Interviewer: How does a small helical protein hold on to a surface where greasy side chains lie among charges and exposed backbone? That is the problem at this site on NatE, an N-terminal methionine N(alpha)-acetyltransferase from Mucoromycota.

The target sequence is: MSPTKVASQRVALGDITPNNIGQLRKLHNVLFPVKYDDKCYNNILEAGELAKLVYYNDVCVGAVCSQKNGEKIEVLTLGVLKPYRGLGLGQTLLNHILDQAKERGSTSIDAYVQTSDDSAVAFYKHHGFELISTEKDYFKQLDQKDAYVFSKSTASSQ

The starting minibinder, 85 residues long, is: SSIAEEMIDIIEKAKKQFRQLYLANNDDNGAANKAKLKRYKRRLKDAIRRFYEQNADELDEDEEEIVEEFADIMEIIYLEYFDNQ

Predicted complex (target, then binder):
């Protein structure tokens, strides 16, 4: 009976390691028009819990890559492959970063979003992020270079 | 969508097959199993292409975007087993 298979579906987060960084590189190439360099991936390998893969039934289908910048956490990439969207996987990735912000005492999470990426804009608004600025020429490789900066407060009143 | 559900089923079955071939490749028959894995990868890419070609005339624009990612998703799964050398 197929219904019990659906009820046992498993979502898991995984570490980014030298053994699976190639999966992350390909995932980034599919999800985002920006090409990330080797320095970026070396930083991701050292990010610890601020960079994670998400698995759905053991298939690697998404990732979040973020970094600490002073009192803030900055989400550089967050995405899920199109067939797997709508299954709560983006929320799982974002909730992990929210937990990390709380554990580290960060004051906010900031995400940099292409102005043309309506899906990402809707995602962050739905999760309580507010548009706080537009950063010019952030995505230098793209025709539309500007980034929206979406921010959610995580200050200790939590 | 039903197209996304069908693709997820194919993807999960392919993952299981790659895992089985990967585990067999670590045994005494490694060279033969590497050849089987390469052949299986080619067959799977061909099956993905045929899936797209058979369905392209009946897909709306959202479904076409999902199907276009199919080959890339299969490469991501493939990299789990081949780029871990």
């Amino acid at each position: 009976m197929s219904p019990t298979k659906v009820a046992s579906q498993r979502v898991a987060l995984g570490d980014i390691t030298p053994n699976n960084i190639g999966q992350l590189r390909k995932l980034h190439n599919v999800l985002f028009p920006v090409k990330y360099d080797d320095k970026c991936y070396n930083n991701i390998l050292e990010a610890g819990e601020l960079a994670k893969l998400v698995y759905y039934n053991d298939v690697c289908v998404g990732a979040v890559c973020s970094q600490k910048n002073g009192e803030k956490i900055e989400v550089l990439t967050l995405g899920v492959l199109k067939p797997y969207r709508g299954l709560g996987l983006g929320q799982t990735l974002l909730n992990h970063i929210l937990d990390q912000a709380k554990e580290r005492g960060s004051t906010s999470i900031d995400a940099y979003v292409q102005t043309s990426d309506d899906s990402a804009v809707a995602f962050y608004k739905h999760h309580g992020f507010e548009l706080i600025s537009t950063e010019k020429d952030y995505f230098k490789q793209l025709d539309q270079k500007d980034a929206y900066v979406f921010s959610k407060s995580t200050a200790s009143s939590q | 969508s039903s197209i996304a559900e069908e693709m997820i089923d194919i993807i999960e079955k392919a993952k299981k097959q790659f895992r089985q071939l990967y585990l067999a490749n670590n045994d005494d028959n490694g060279a033969a199993n590497k050849a089987k894995l390469k052949r299986y990868k080619r067959r799977l890419k061909d099956a993905i292409r045929r899936f797209y070609e058979q369905n392209a005339d009946e897909l709306d624009e959202d479904e076409e975007e999902i199907v276009e990612e199919f080959a890339d998703i299969m490469e991501i799964i493939y990299l789990e087993y081949f780029d871990n050398q």

Designer: All structures and binding effects here are computed, not measured. The binder presents helices 1 and 3, covering the target's nonpolar L27, V59, L81, P83 and Y84 and meeting its polar Q23, K26, N57, D58 and K82. Each variant carries substitutions in the best binder so far, the current lead.

Interviewer: What does Q20A+K45V do?

Designer: Predicted affinity rises sharply, and this becomes the current lead. Neither position 20, in helix 1, nor 45, in helix 2, keeps in contact with the target before or after. The binder's D83 gains a hydrogen bond to the backbone of target G22. The effect may be indirect, perhaps through the binder's fold, but the contacts hardly explain its size.

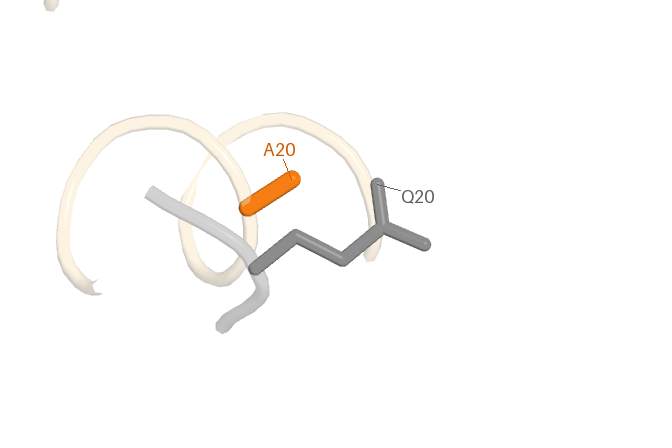
Q20A has no target residue near enough to draw; close-ups show old side chains in gray, new ones in orange and target residues in blue. Dashes in these pictures mark polar contacts in a single prediction; some don't hold up in repeat predictions, and the text doesn't count them.

Interviewer: And E5D+I66H?

Designer: It is far less likely to bind, by the model, which finds no reliable placement for it. The binder's E5, in helix 1, has no lasting target contact, but I66, in helix 3, rests against target K82 and P83. A more polar histidine may suit that spot poorly, although aspartate could also weaken helix 1.

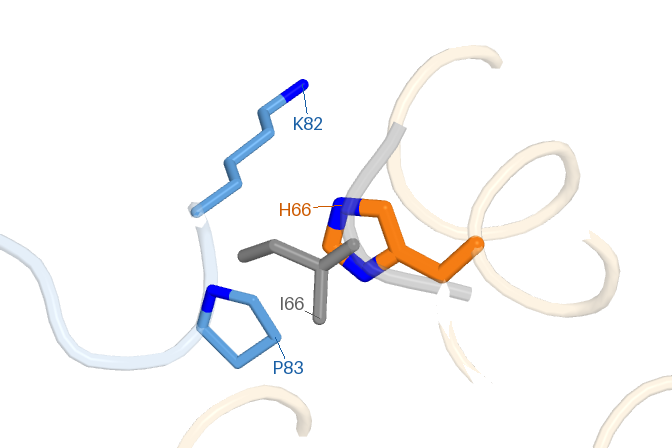
I66H is shown with target K82 and P83.

Interviewer: How does E12D+E80K fare?

Designer: Predicted affinity is about the same, so the lead stays. In helix 1, the shorter D12 keeps the glutamate's hydrogen bond to target N57. In helix 3, K80 only brushes target Q23 and D58. The binder's K15 trades its bonds to target D58 for one to the N57 backbone, and its I76 loses a backbone hydrogen bond to target Q23.

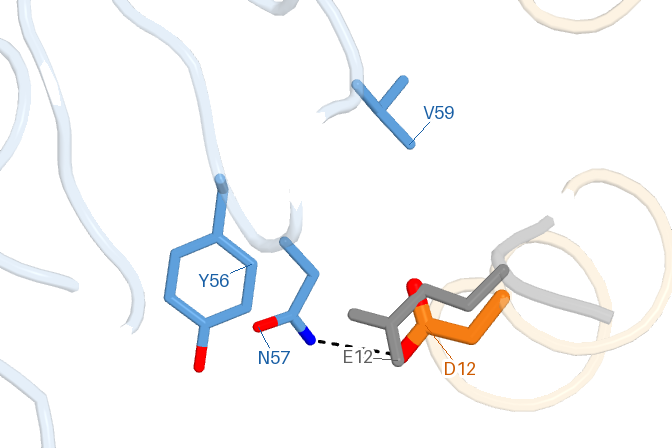
E12D is shown with target Y56, N57 and V59.

Interviewer: What about E12D+K38E?

Designer: This is a predicted gain, and both substitutions carry forward. D12 again bonds to target N57, while position 38, in helix 2, stays off the interface. The binder's I8 picks up target Y56, E69 replaces E65 in a salt bridge with target K82, and K15 loses its salt bridge to target D58. Comparison with the previous variant suggests that K38E helps or E80K hurts, without settling which.

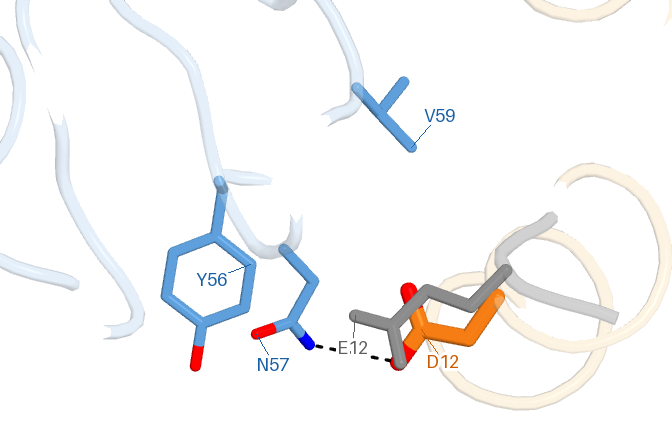
E12D appears beside target Y56, N57 and V59.

Interviewer: What happens with F70A+D83N?

Designer: Predicted affinity is higher, making this the current lead. In the binder's end loop, D83 only grazes the target, whereas N83 lies against target N19 and hydrogen-bonds to the backbone of P18 and N19. An amide can donate hydrogen bonds, which a carboxylate cannot, and that may explain the gain. But F70A could contribute too: it removes a bulky ring from helix 3, and the alanine lightly touches target P83.

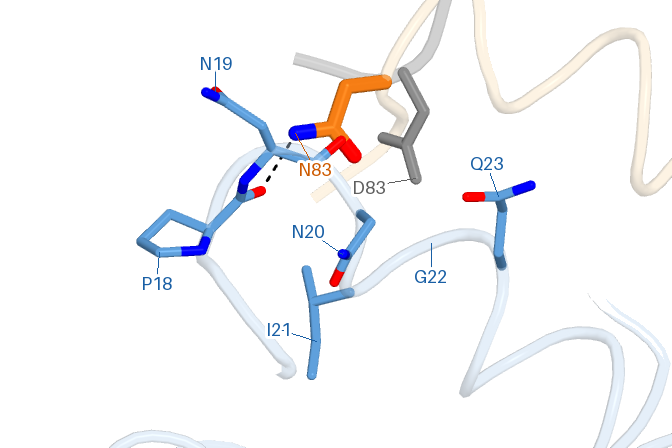
D83N is shown with target P18, N19, N20, I21, G22 and Q23.

Interviewer: How about K15Y+E80Q?

Designer: Predicted affinity falls steeply. The lead's K15, in helix 1, lies along target D58 and V59 and donates a hydrogen bond to the D58 backbone. Tyrosine keeps the packing but loses that bond. Q80 now bonds to the D58 backbone and leans on target Q23, while the binder's I76 loses its hold on Q23. Either change could be responsible, and the new bond evidently does not compensate.

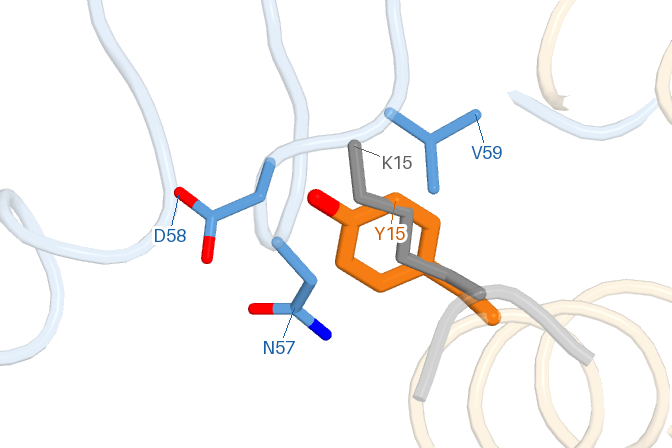
K15Y is shown with target N57, D58 and V59.

Interviewer: And K15Y+I73A?

Designer: The predicted loss is large, with no dependable model of the complex. The lead's I73, in helix 3, sits against target L81, P83 and Y84, and alanine would probably leave a gap there. With K15 replaced as well, the cost of that gap cannot be isolated.

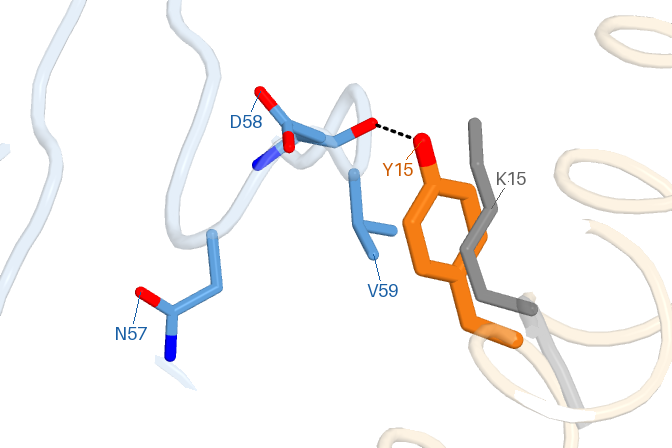
K15Y appears beside target N57, D58 and V59.

Interviewer: What does I11V+D62R give?

Designer: Predicted affinity is essentially unchanged, and neither is kept. In helix 1, the smaller V11 still meets target V59 but no longer reaches Y84. In helix 3, R62 gives up the aspartate's salt bridge to target K82, and the binder's E69 takes over from E65 there. Neighbouring acids may be able to cover for one another.

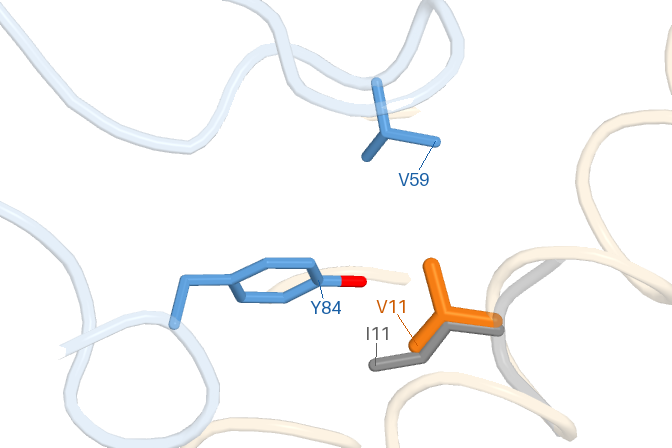
I11V is shown with target V59 and Y84.

Interviewer: And I11V+Q85I?

Designer: By the model, it is about as likely to bind as the lead, which stays. V11 again keeps target V59 and drops Y84, so that reach seems dispensable. At the binder's tip, Q85 skims target P18 and I21, and isoleucine merely skims I21 and R25.

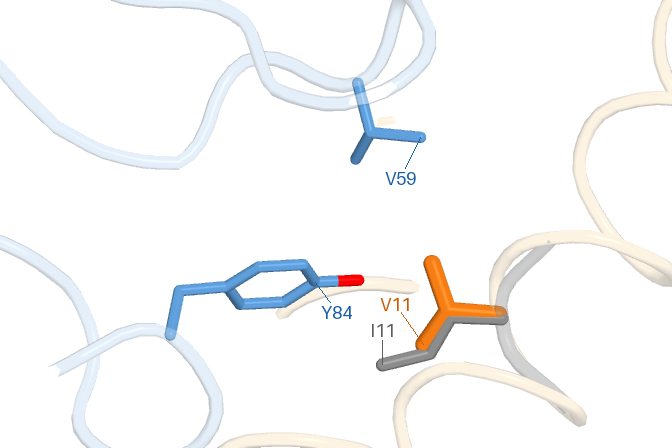
I11V appears beside target V59 and Y84.

Interviewer: What comes of K15Y+I76V?

Designer: It is predicted to impair binding severely, and no trustworthy pose emerges. The lead's I76, in helix 3, nestles among target Q23, K26, L27 and C60, with a backbone hydrogen bond to Q23. Valine may be too short to fill that space. However, every variant with K15Y shows a large predicted loss, so the tyrosine alone could account for it.

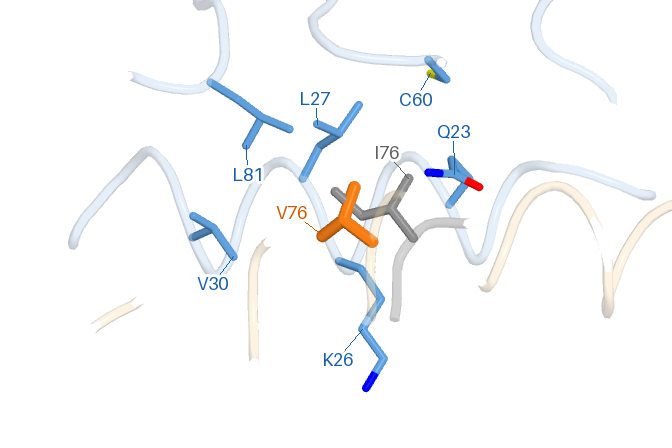
I76V is shown with target Q23, K26, L27, V30, C60 and L81.

Interviewer: What about I11F+I73N?

Designer: Predicted affinity is much lower, and the binder's position becomes uncertain. Asparagine puts a polar amide where isoleucine covers target L81, P83 and Y84, probably giving up water without good hydrogen bonds in return. Phenylalanine at 11 may also crowd target V59 and Y84.

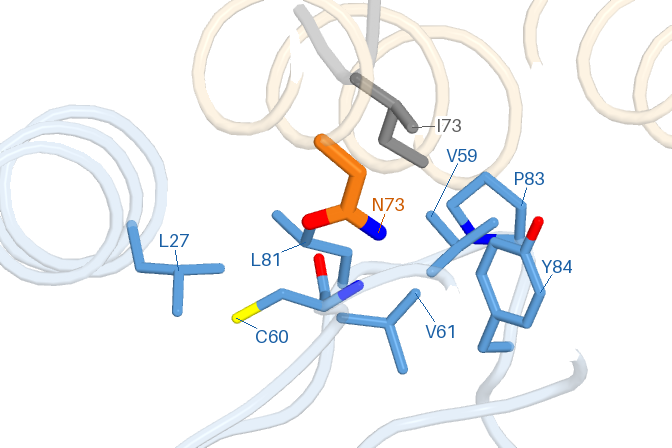
I73N, overlaid on the lead's pose, is shown with target L27, V59, C60, V61, L81, P83 and Y84.

Interviewer: And I11R+I73N?

Designer: Again there is a large predicted loss and no credible pose. Arginine brings bulk and charge to the nonpolar contact with target V59 and Y84. The shared I73N is the simplest suspect, in keeping with the I73A variant, but position 73 never changes alone.

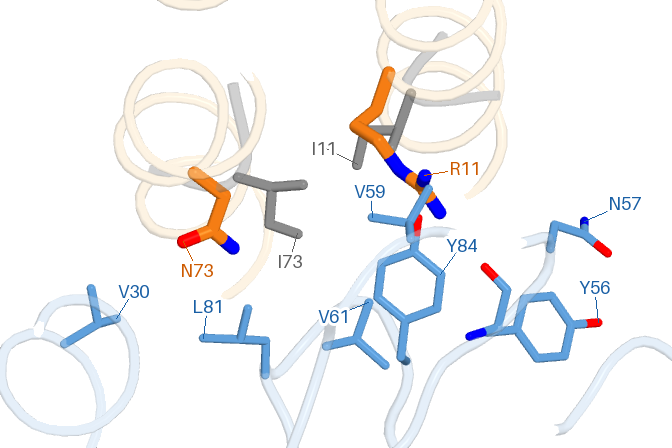
I73N+I11R, overlaid on the lead's pose, is shown with target V30, Y56, N57, V59, V61, L81 and Y84.

Interviewer: How does K15E+L79D turn out?

Designer: Predicted affinity drops heavily, and the model cannot settle on a complex. Glutamate cannot donate the lysine's hydrogen bond, and it sets a negative charge beside target D58. The lead's L79, in helix 3, lies against target K26. Aspartate might attract that lysine, but offers little nonpolar surface and suits helices poorly. Either could do the damage.

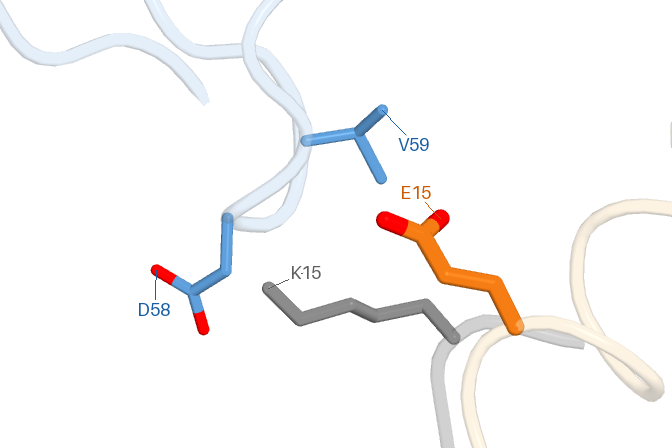
K15E, overlaid on the lead's pose, is shown with target D58 and V59.

Interviewer: What does D72A+Q85N do?

Designer: Predicted affinity holds roughly steady, and the lead is retained. In helix 3, D72 forms a salt bridge with target K26 and touches V30, while alanine scarcely reaches either. N85 only grazes target N19. The bridge seems to add little, perhaps because water competes for both charges.

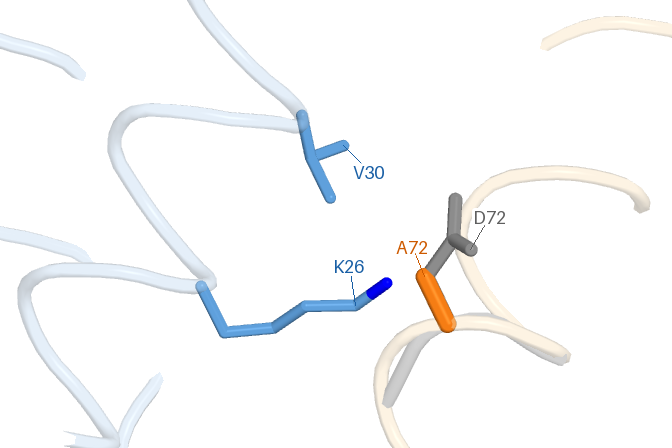
D72A is shown with target K26 and V30.

Interviewer: And E80K+N83F?

Designer: Predicted affinity is lower. Phenylalanine cannot make the asparagine's side-chain hydrogen bonds to the backbone of target P18 and N19, and finds no lasting contact instead. K80 stays marginal near target Q23 and D58, while the binder's K15 again switches to the target's N57 backbone. Since E80K appears earlier with no net change, N83F is the likelier cause.

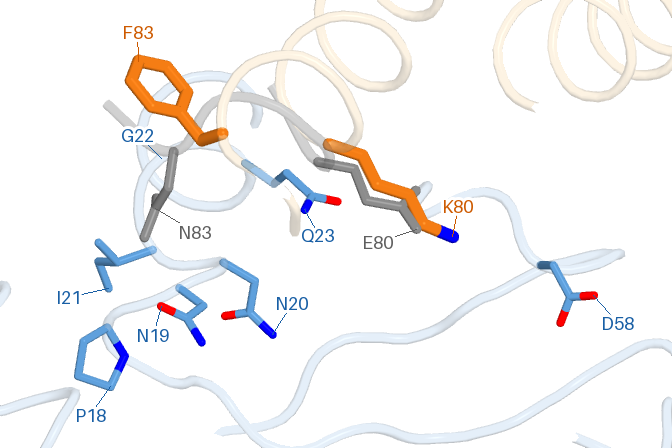
N83F+E80K is shown with target P18, N19, N20, I21, G22, Q23 and D58.

Interviewer: Which design is best overall?

Designer: The one carrying E12D+Q20A+K38E+K45V+F70A+D83N. Its predicted affinity is far higher than the start's, and its interface is modelled with confidence.

Its sequence is: SSIAEEMIDIIDKAKKQFRALYLANNDDNGAANKAKLERYKRRLVDAIRRFYEQNADELDEDEEEIVEEAADIMEIIYLEYFNNQ

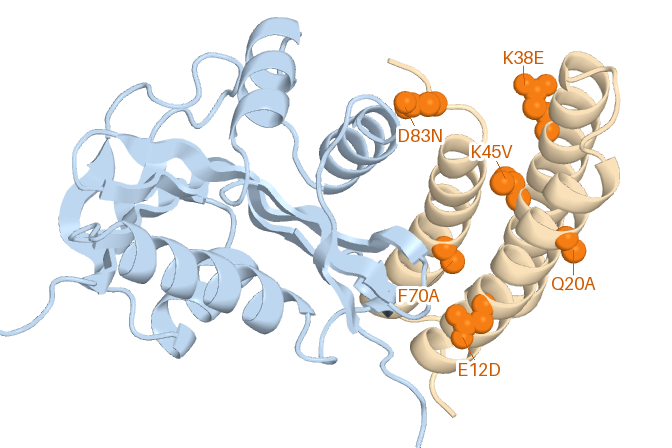
The final complex has the target in pale blue, the binder in pale orange and side chains that differ from the start as orange spheres.

Interviewer: So what does this target want from a binder?

Designer: The predictions favor aliphatic side chains over its nonpolar patch: binder I66 at target K82 and P83, I73 at L81, P83 and Y84, I76 near L27 and C60, and isoleucine or valine at 11 against V59. Around that, they favor L79 against target K26, and polar partners: K15 for the target's D58 backbone, N83 for its P18 and N19 backbone, and aspartate or glutamate at 12 for its N57. The salt bridges from binder 62 and 72 look expendable and position 85 is tolerant, while positions off the interface can matter.

They argue against polar residues at 66, 73 or 79, shrinking 73 or 76, bulk at 11, tyrosine or glutamate at 15, and phenylalanine at 83. Every substitution comes paired with another, so each warning remains an inference.